Biochemist: Which surface does this 64-residue minibinder cover on its target, a DUF302 domain-containing protein from Burkholderiaceae?

The target sequence is: MTNVFFSAADCVTPTMTAQTDTAAAFPSSVVTLQSKYDFEATVSRLKAALAAHGVTLFADIDQSAAATKAGTSLRPTRLLLFGNPKAGTPVMEANPHAALELPLKAVVWEDSGSAVWVDYQDVTATLALDYKVDANQIAPLKLMPTLLSGALA

The starting binder is: QEFFFLDADEEELEAFEPPLRAQAKKNLEAAGYDLSDPAEMEELFEIAVSVWRYEYRELREERQ

Folding the sequences together gives this model.
């Protein structure tokens, strides 16, 4: 077990912080978009784009509200879970473990300067390399970054 | 600026928009959206069209 405590002077996450503060440290599977809309408009546009294109919204989780209920705080943060069962079911039939990677997810979040961001977890490489899912079953999922980008254009 | 065999010009893209709007309307209604206010309906269509136009640009750039 290597989960021992880090000292405060070392910053418990200097390795993680250093890795996440650089492009090489940030997971290449995460697509980050800056929105020109405010937080609620961004959430609304993403949900409308998904709905208009027949993508099912499975969950809309308000992480800031959850933080407040737990007695702490978090700047506006909204987790959206979405997908198309017609595309996702063959992936999970091919490898049931891949159900850990689905449904697809995006987070809308506001930074300390009030800029609004969308992070999308692009799981296509993970499904191919780690779950051995065939390229033809992954291909329908590759269009999602374009959908999200177009919703914010 | 360069046009390829598969590059649709703006006129071709505009011809496909009405069927795409009809499909978007069905999808939005199925998701529970209220489309009775024409201004709100047009705003939702603008979002759907923005996605389609972005997809079109992506396809043209991949052919470069």
């Amino acid at each position: 077990m290597t989960n021992v405590f880090f000292s405060a002077a070392d910053c418990v996450t200097p390795t993680m912080t250093a890795q996440t503060d650089t492009a090489a440290a940030f997971p290449s599977s995460v697509v980050t978009l800056q929105s020109k809309y405010d937080f609620e408009a961004t959430v609304s546009r993403l949900k409308a784009a998904l709905a208009a294109h027949g993508v099912t919204l499975f969950a809309d989780i308000d992480q800031s509200a959850a933080a407040t209920k737990a007695g702490t705080s978090l700047r506006p943060t909204r987790l959206l879970l979405f997908g198309n069962p017609k595309a996702g079911t063959p992936v999970m039939e091919a490898n049931p473990h891949a159900a850990l990677e689905l449904p697809l997810k995006a987070v809308v979040w506001e930074d300390s300067g009030s800029a609004v961001w969308v992070d999308y977890q692009d799981v296509t490489a993970t499904l191919a390399l780690d779950y051995k899912v065939d390229a033809n079953q992954i291909a329908p999922l590759k269009l999602m970054p374009t959908l999200l980008s177009g919703a914010l254009a | 600026q360069e046009f390829f065999f598969l590059d649709a010009d703006e006129e071709e893209l505009e011809a496909f928009e009405p069927p795409l709007r009809a499909q978007a309307k069905k999808n939005l209604e199925a998701a529970g959206y209220d489309l009775s206010d024409p201004a709100e309906m047009e705003e939702l269509f603008e979002i759907a069209v923005s996605v389609w136009r972005y997809e079109y640009r992506e396809l043209r750039e991949e052919r470069q």

Structural biologist: It covers two helical stretches of the target. One runs from Arg45 to His53 and is rich in alanine, and the other includes Thr146, Leu147 and Gly150. Small side chains leave the target's backbone within reach. All structures and binding effects discussed here are computed predictions, not measurements.

Biochemist: What does N27Y do?

Structural biologist: Asn27, in binder helix 2, hydrogen-bonds to the backbone of target Ala52 and rests against Ala52 and Gly54. The mutant ranks far worse than the start, and no reliable binding pose emerges. Tyrosine probably cannot reproduce the small amide's close fit to the backbone.

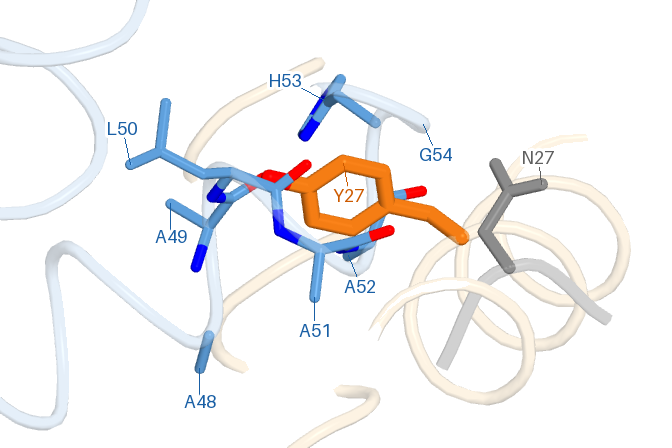
N27Y laid onto the earlier pose near target Ala52, His53 and Gly54, with the old side chain gray, the new one orange and target residues blue. Dashes in these pictures mark polar contacts in a single prediction; a bond that most other predictions lack is treated as absent in the text.

Biochemist: And A24K, N27R and Y33L together?

Structural biologist: Binder Ala24 grazes target Ala52, the partner of binder Asn27. Tyr33, in a binder loop, hydrogen-bonds to the backbone of target Ala48 and touches Ala48 and Ala51. The combination is predicted to be severely damaging. The binder cannot be placed with confidence, perhaps because both backbone-bonding side chains are gone and long, charged ones face an alanine patch.

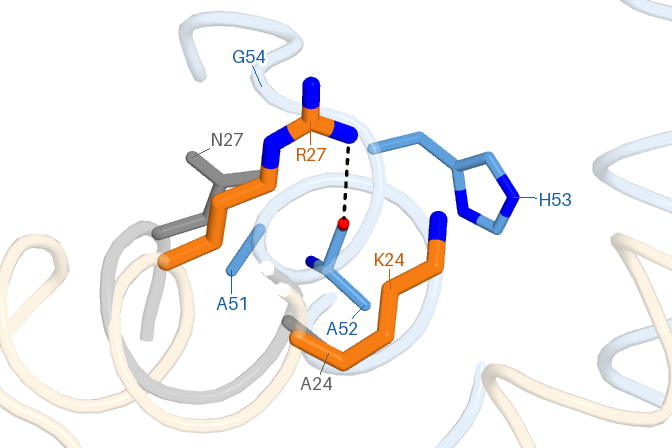
N27R and A24K beside target Ala51, Ala52, His53 and Gly54.

Biochemist: What about N27M, Y33F and S50F?

Structural biologist: Besides binder Asn27 and Tyr33, this replaces Ser50 in helix 3, which hydrogen-bonds to the backbone of target Gly150. Predicted affinity is far lower, with no dependable pose. Each edit removes a hydrogen-bonding group, which may explain the result, but their effects cannot be separated.

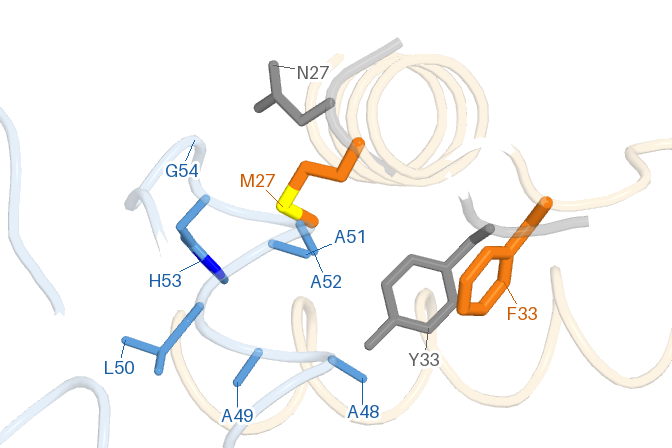
N27M and Y33F laid onto the earlier pose, with target Ala48 through Gly54.

Biochemist: How do E2A, F45L and E55M fare?

Structural biologist: Binder Glu2 in helix 1 and Phe45 in helix 3 make no lasting target contact, while Glu55 in helix 3 touches target Thr146. This mutant is predicted to be advantageous and becomes the best design so far. Met55 reaches target Leu143 and Leu147 as well as Thr146. A flexible nonpolar chain plausibly suits those leucines better than a carboxylate, though the other edits may contribute.

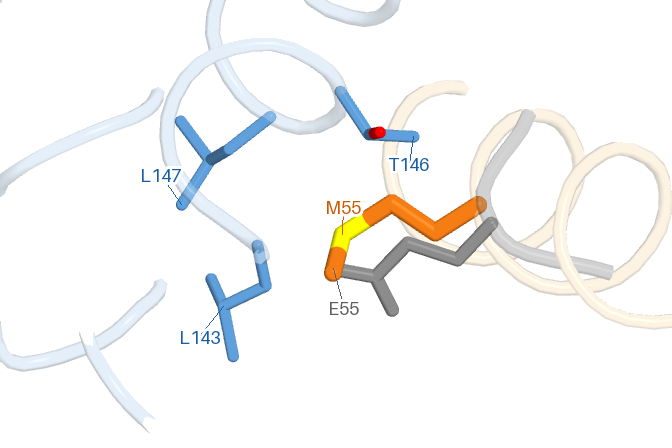
E55M with target Leu143, Thr146 and Leu147.

Biochemist: With those carried forward, what do A31V, Y54V and E58I do?

Structural biologist: Binder Ala31, in helix 2, brushes target Ala51. In binder helix 3, Tyr54 lies across target Thr146, Ser149, Gly150 and Ala153, and Glu58 meets Thr146. The mutant ranks worse. Val31 and Ile58 keep their predecessors' contacts, but Val54 reaches only Gly150. Losing the ring's broad coverage is a likely cause.

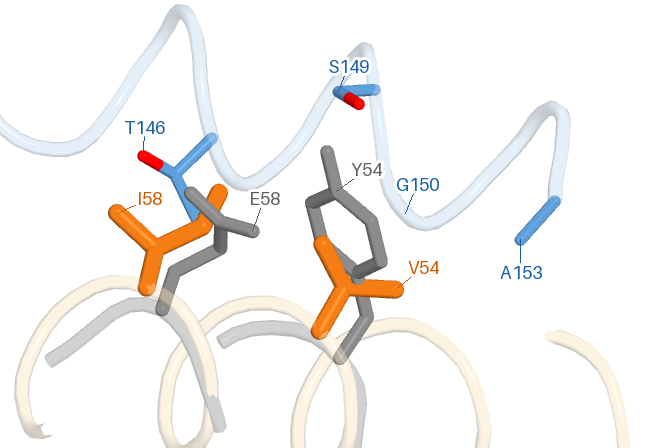
Y54V and E58I with target Thr146, Ser149, Gly150 and Ala153.

Biochemist: What happens with N27L, A48R and M55I?

Structural biologist: Binder Asn27 bonds to target Ala52, and the binder's own Ala48, in helix 3, makes a backbone hydrogen bond to target His53. Binder Met55 spans target Leu143, Thr146 and Leu147. These edits are expected to hurt. Arg48 touches target Ala52 and bonds to His53, while Leu27 touches Ala52 through Gly54 without the backbone bond. Ile55 retains only Thr146. The losses seem to outweigh the added contacts.

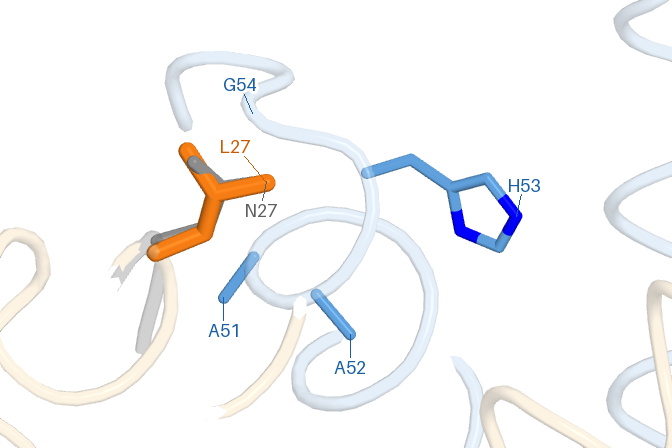
N27L beside target Ala51 through Gly54.

Biochemist: And V51T alone?

Structural biologist: Val51, in binder helix 3, sits against target His53, Leu147, Gly150 and Ala151, bridging both stretches. Predicted affinity is higher, so V51T joins the best design so far. Thr51 keeps those contacts except Ala151, and binder Leu59 takes over target Leu143 from Met55. Threonine preserves valine's branched shape, and its hydroxyl may suit the nearby histidine, but the contacts do not clearly explain the gain.

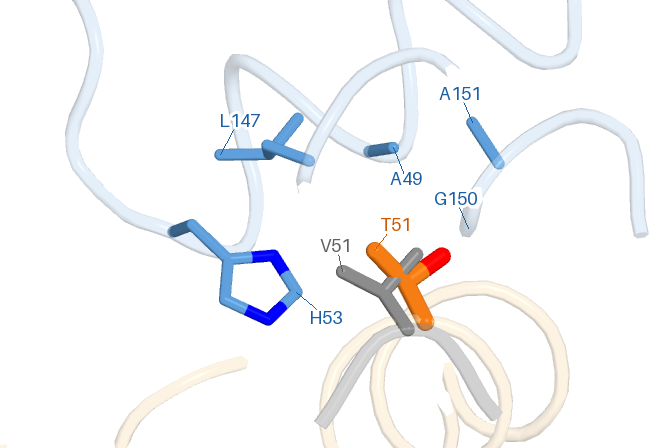
V51T among target His53, Leu147, Gly150 and Ala151.

Biochemist: What does Y56W change?

Structural biologist: Tyr56, in binder helix 3, has no consistent partner on the target. The edit is predicted to be tolerated, ranking about the same, and is not adopted. Tryptophan finds no partner either, which probably explains the indifference.

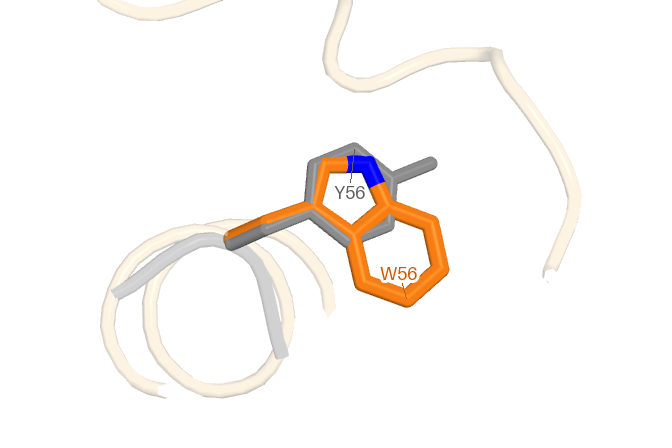
Y56W, with no target residue close enough to be drawn.

Biochemist: How about Y54E?

Structural biologist: Binder Tyr54 still covers target Thr146, Ser149, Gly150 and Ala153. Replacing it is predicted to be damaging. Glu54 touches only Gly150; elsewhere, binder Thr51 gains a hydrogen bond to target His53, and binder Ile47 loses target Ala48. This single edit supports the idea that a broad ring suits that patch of small residues.

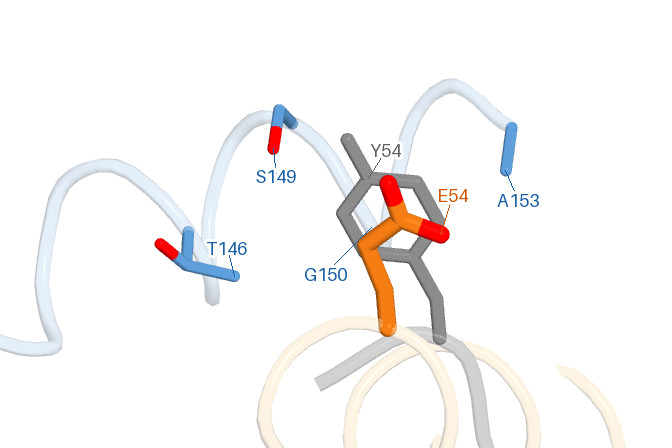
Y54E facing target Thr146, Ser149, Gly150 and Ala153.

Biochemist: What comes of Y54H, E58Y and L59W?

Structural biologist: Along binder helix 3, Tyr54 covers that same patch, Glu58 touches target Thr146, and Leu59 touches target Leu143. Predicted affinity is lower. His54 gains a hydrogen bond to Ser149 but loses Ala153, while Tyr58 and Trp59 reach no new partners. The smaller ring at position 54 may cover too little, or the added bulk may fit poorly.

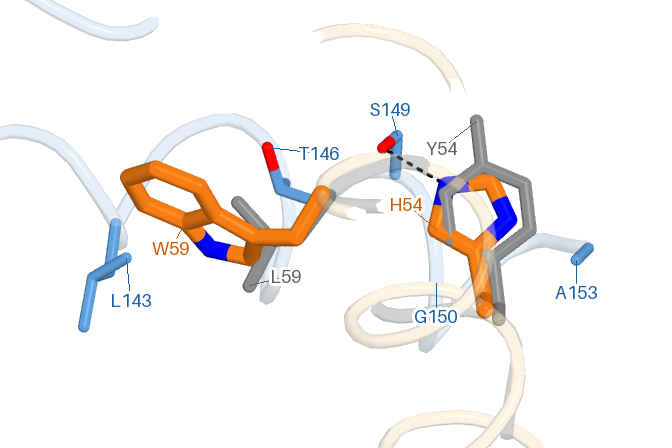
Y54H and L59W with target Leu143, Thr146, Ser149, Gly150 and Ala153.

Biochemist: And L28T, Y33M and M55D?

Structural biologist: Binder Leu28, in helix 2, rests on target Ala51 and Ala52. Binder Tyr33 bonds to target Ala48, and Met55 contacts target Thr146 and Leu147. The mutant ranks far worse and has no trustworthy pose. It removes the tyrosine hydroxyl and makes two nonpolar contact residues polar, and any of these changes could be responsible.

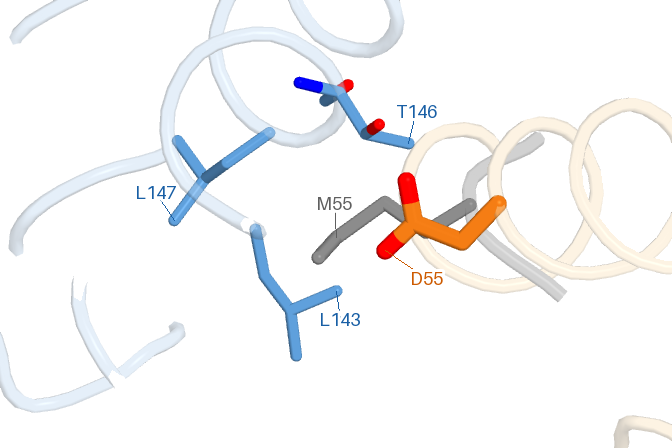
M55D near target Leu143, Thr146 and Leu147.

Biochemist: What is predicted for N27L, Y33W and M55Y?

Structural biologist: Binder Asn27 and Tyr33 bond to the target backbone at Ala52 and Ala48, and Met55 lies on target Thr146 and Leu147. The set is expected to hurt greatly. Leu27 touches target Ala52 through Gly54 and Trp33 touches target Lys47 and Ala48, but neither keeps its hydrogen bond. Tyr55 trades Leu147 for Leu143. The pose shifts, with binder Ser50 gaining a bond to target Gly150 while binder Leu59 loses Leu143. The rearrangement apparently cannot replace the original backbone bonds.

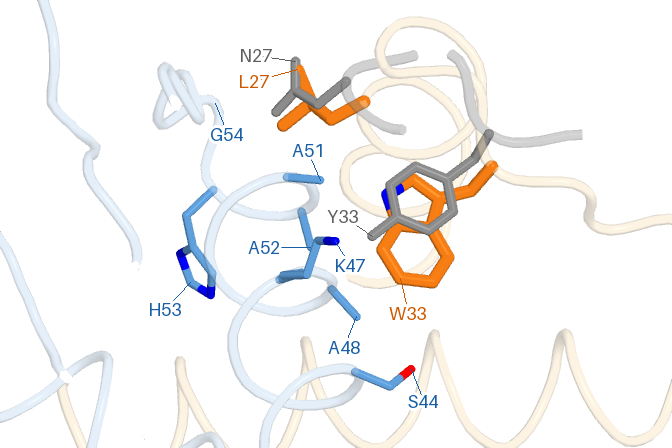
N27L and Y33W with target Lys47, Ala48 and Ala51 through Gly54.

Biochemist: What about A31L?

Structural biologist: Binder Ala31 makes only glancing contact with target Ala51. Predicted affinity is far lower. Leu31 makes fuller contact with Ala51, but binder Tyr33 loses its bond to the backbone of target Ala48. The larger side chain probably nudges the loop away, suggesting that the bond matters beyond the mere presence of tyrosine.

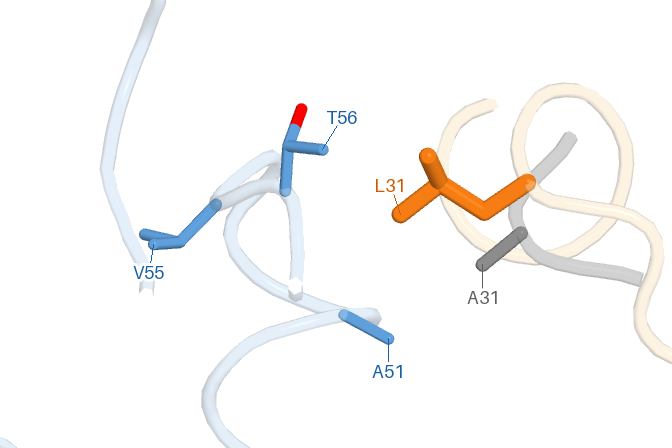
A31L beside target Ala51, Val55 and Thr56.

Biochemist: How do Y33R, L44Y and L59M compare?

Structural biologist: Binder Tyr33 bonds to target Ala48 and touches Ala51. In binder helix 3, Leu44 skims target Ala48 and Leu59 contacts target Leu143. This mutant is predicted to be highly damaging. Tyr44 settles against target Ala48, but Arg33 only brushes Lys47 and Ala48, and Met59 scarcely reaches Leu143. The lost backbone bond is again a likely contributor.

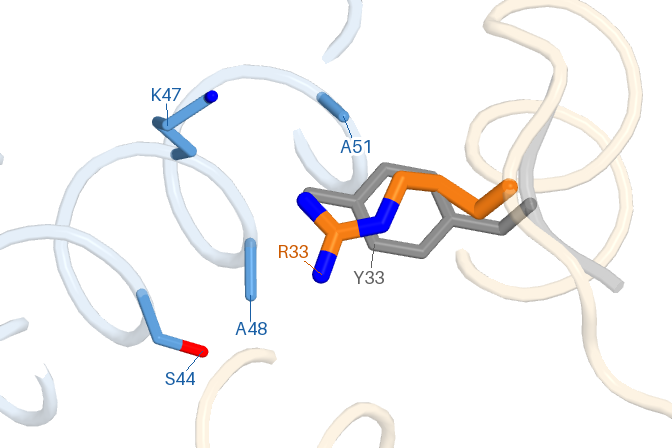
Y33R near target Ser44, Lys47, Ala48 and Ala51.

Biochemist: And E14N, L20F and Y56W?

Structural biologist: Binder Glu14 and Leu20, in helix 2, have no persistent target contact, nor does Tyr56. The mutant ranks better, and all three edits enter the best design so far. Phe20 now meets target His53. The pose shifts, binder Leu59 gains target Thr146, and binder Ala48 loses its backbone bond to His53. Aromatic contact with the histidine is a plausible benefit. Y56W alone makes little difference, but L20F is not isolated from E14N.

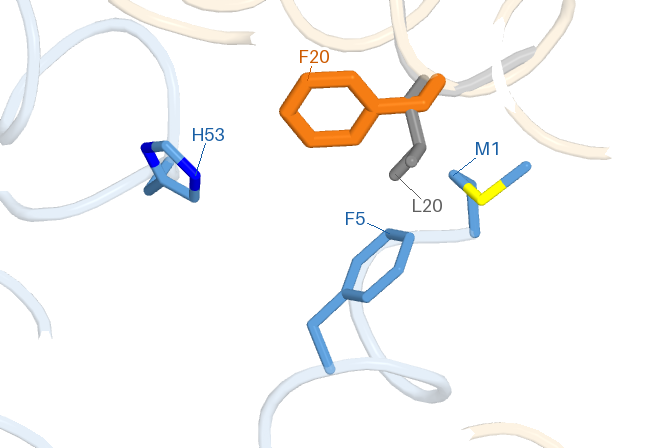
L20F, with the old binder laid onto the new pose, near target Met1, Phe5 and His53.

Biochemist: What does S50G do?

Structural biologist: In this design, binder Ser50 only grazes target Arg45. Predicted affinity is about unchanged, and serine stays. Gly50 has no stable contact, the pose shifts, and binder Glu58 loses target Thr146. Neither lost contact seems essential.

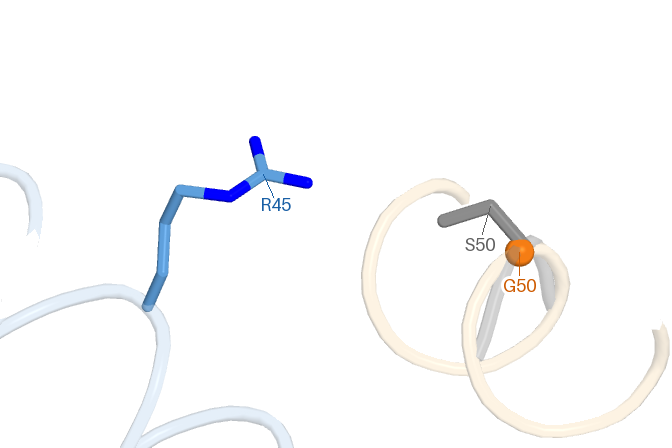
S50G near target Arg45.

Biochemist: Which design is best overall?

Structural biologist: The one carrying E2A, E14N, L20F, F45L, V51T, E55M and Y56W. It ranks far better than the start, and its interface is predicted with confidence.

Its sequence is: QAFFFLDADEEELNAFEPPFRAQAKKNLEAAGYDLSDPAEMEELLEIAVSTWRYMWRELREERQ

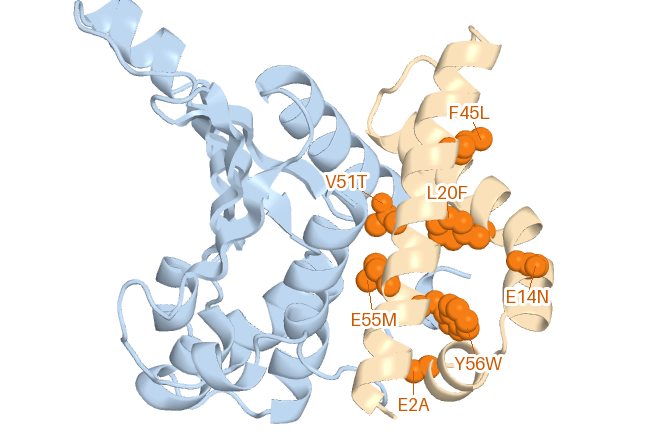
The whole final complex, with the target pale blue, the binder pale orange and side chains that differ from the start as orange spheres.

Biochemist: So what does this target want from a binder?

Structural biologist: The predictions favor hydrogen bonds to the backbone of its alanine-rich helix, from binder Asn27 to target Ala52 and from binder Tyr33 to target Ala48. Nonpolar binder Leu28 and Ile47 cover the neighboring surface. At target His53, they favor a small, branched threonine at binder position 51 and, less certainly, an aromatic ring at position 20.

On the other target helix, they favor binder Tyr54 spread over the Gly150 patch, and probably nonpolar Met55 and Leu59 against target Leu147 and Leu143. Binder positions 50 and 56 tolerate the single edits tried.

They argue against replacing binder Asn27 or Tyr33, crowding position 31 with leucine, or shrinking Tyr54. Extra bulk is not expected to pay when it costs either of those two backbone hydrogen bonds.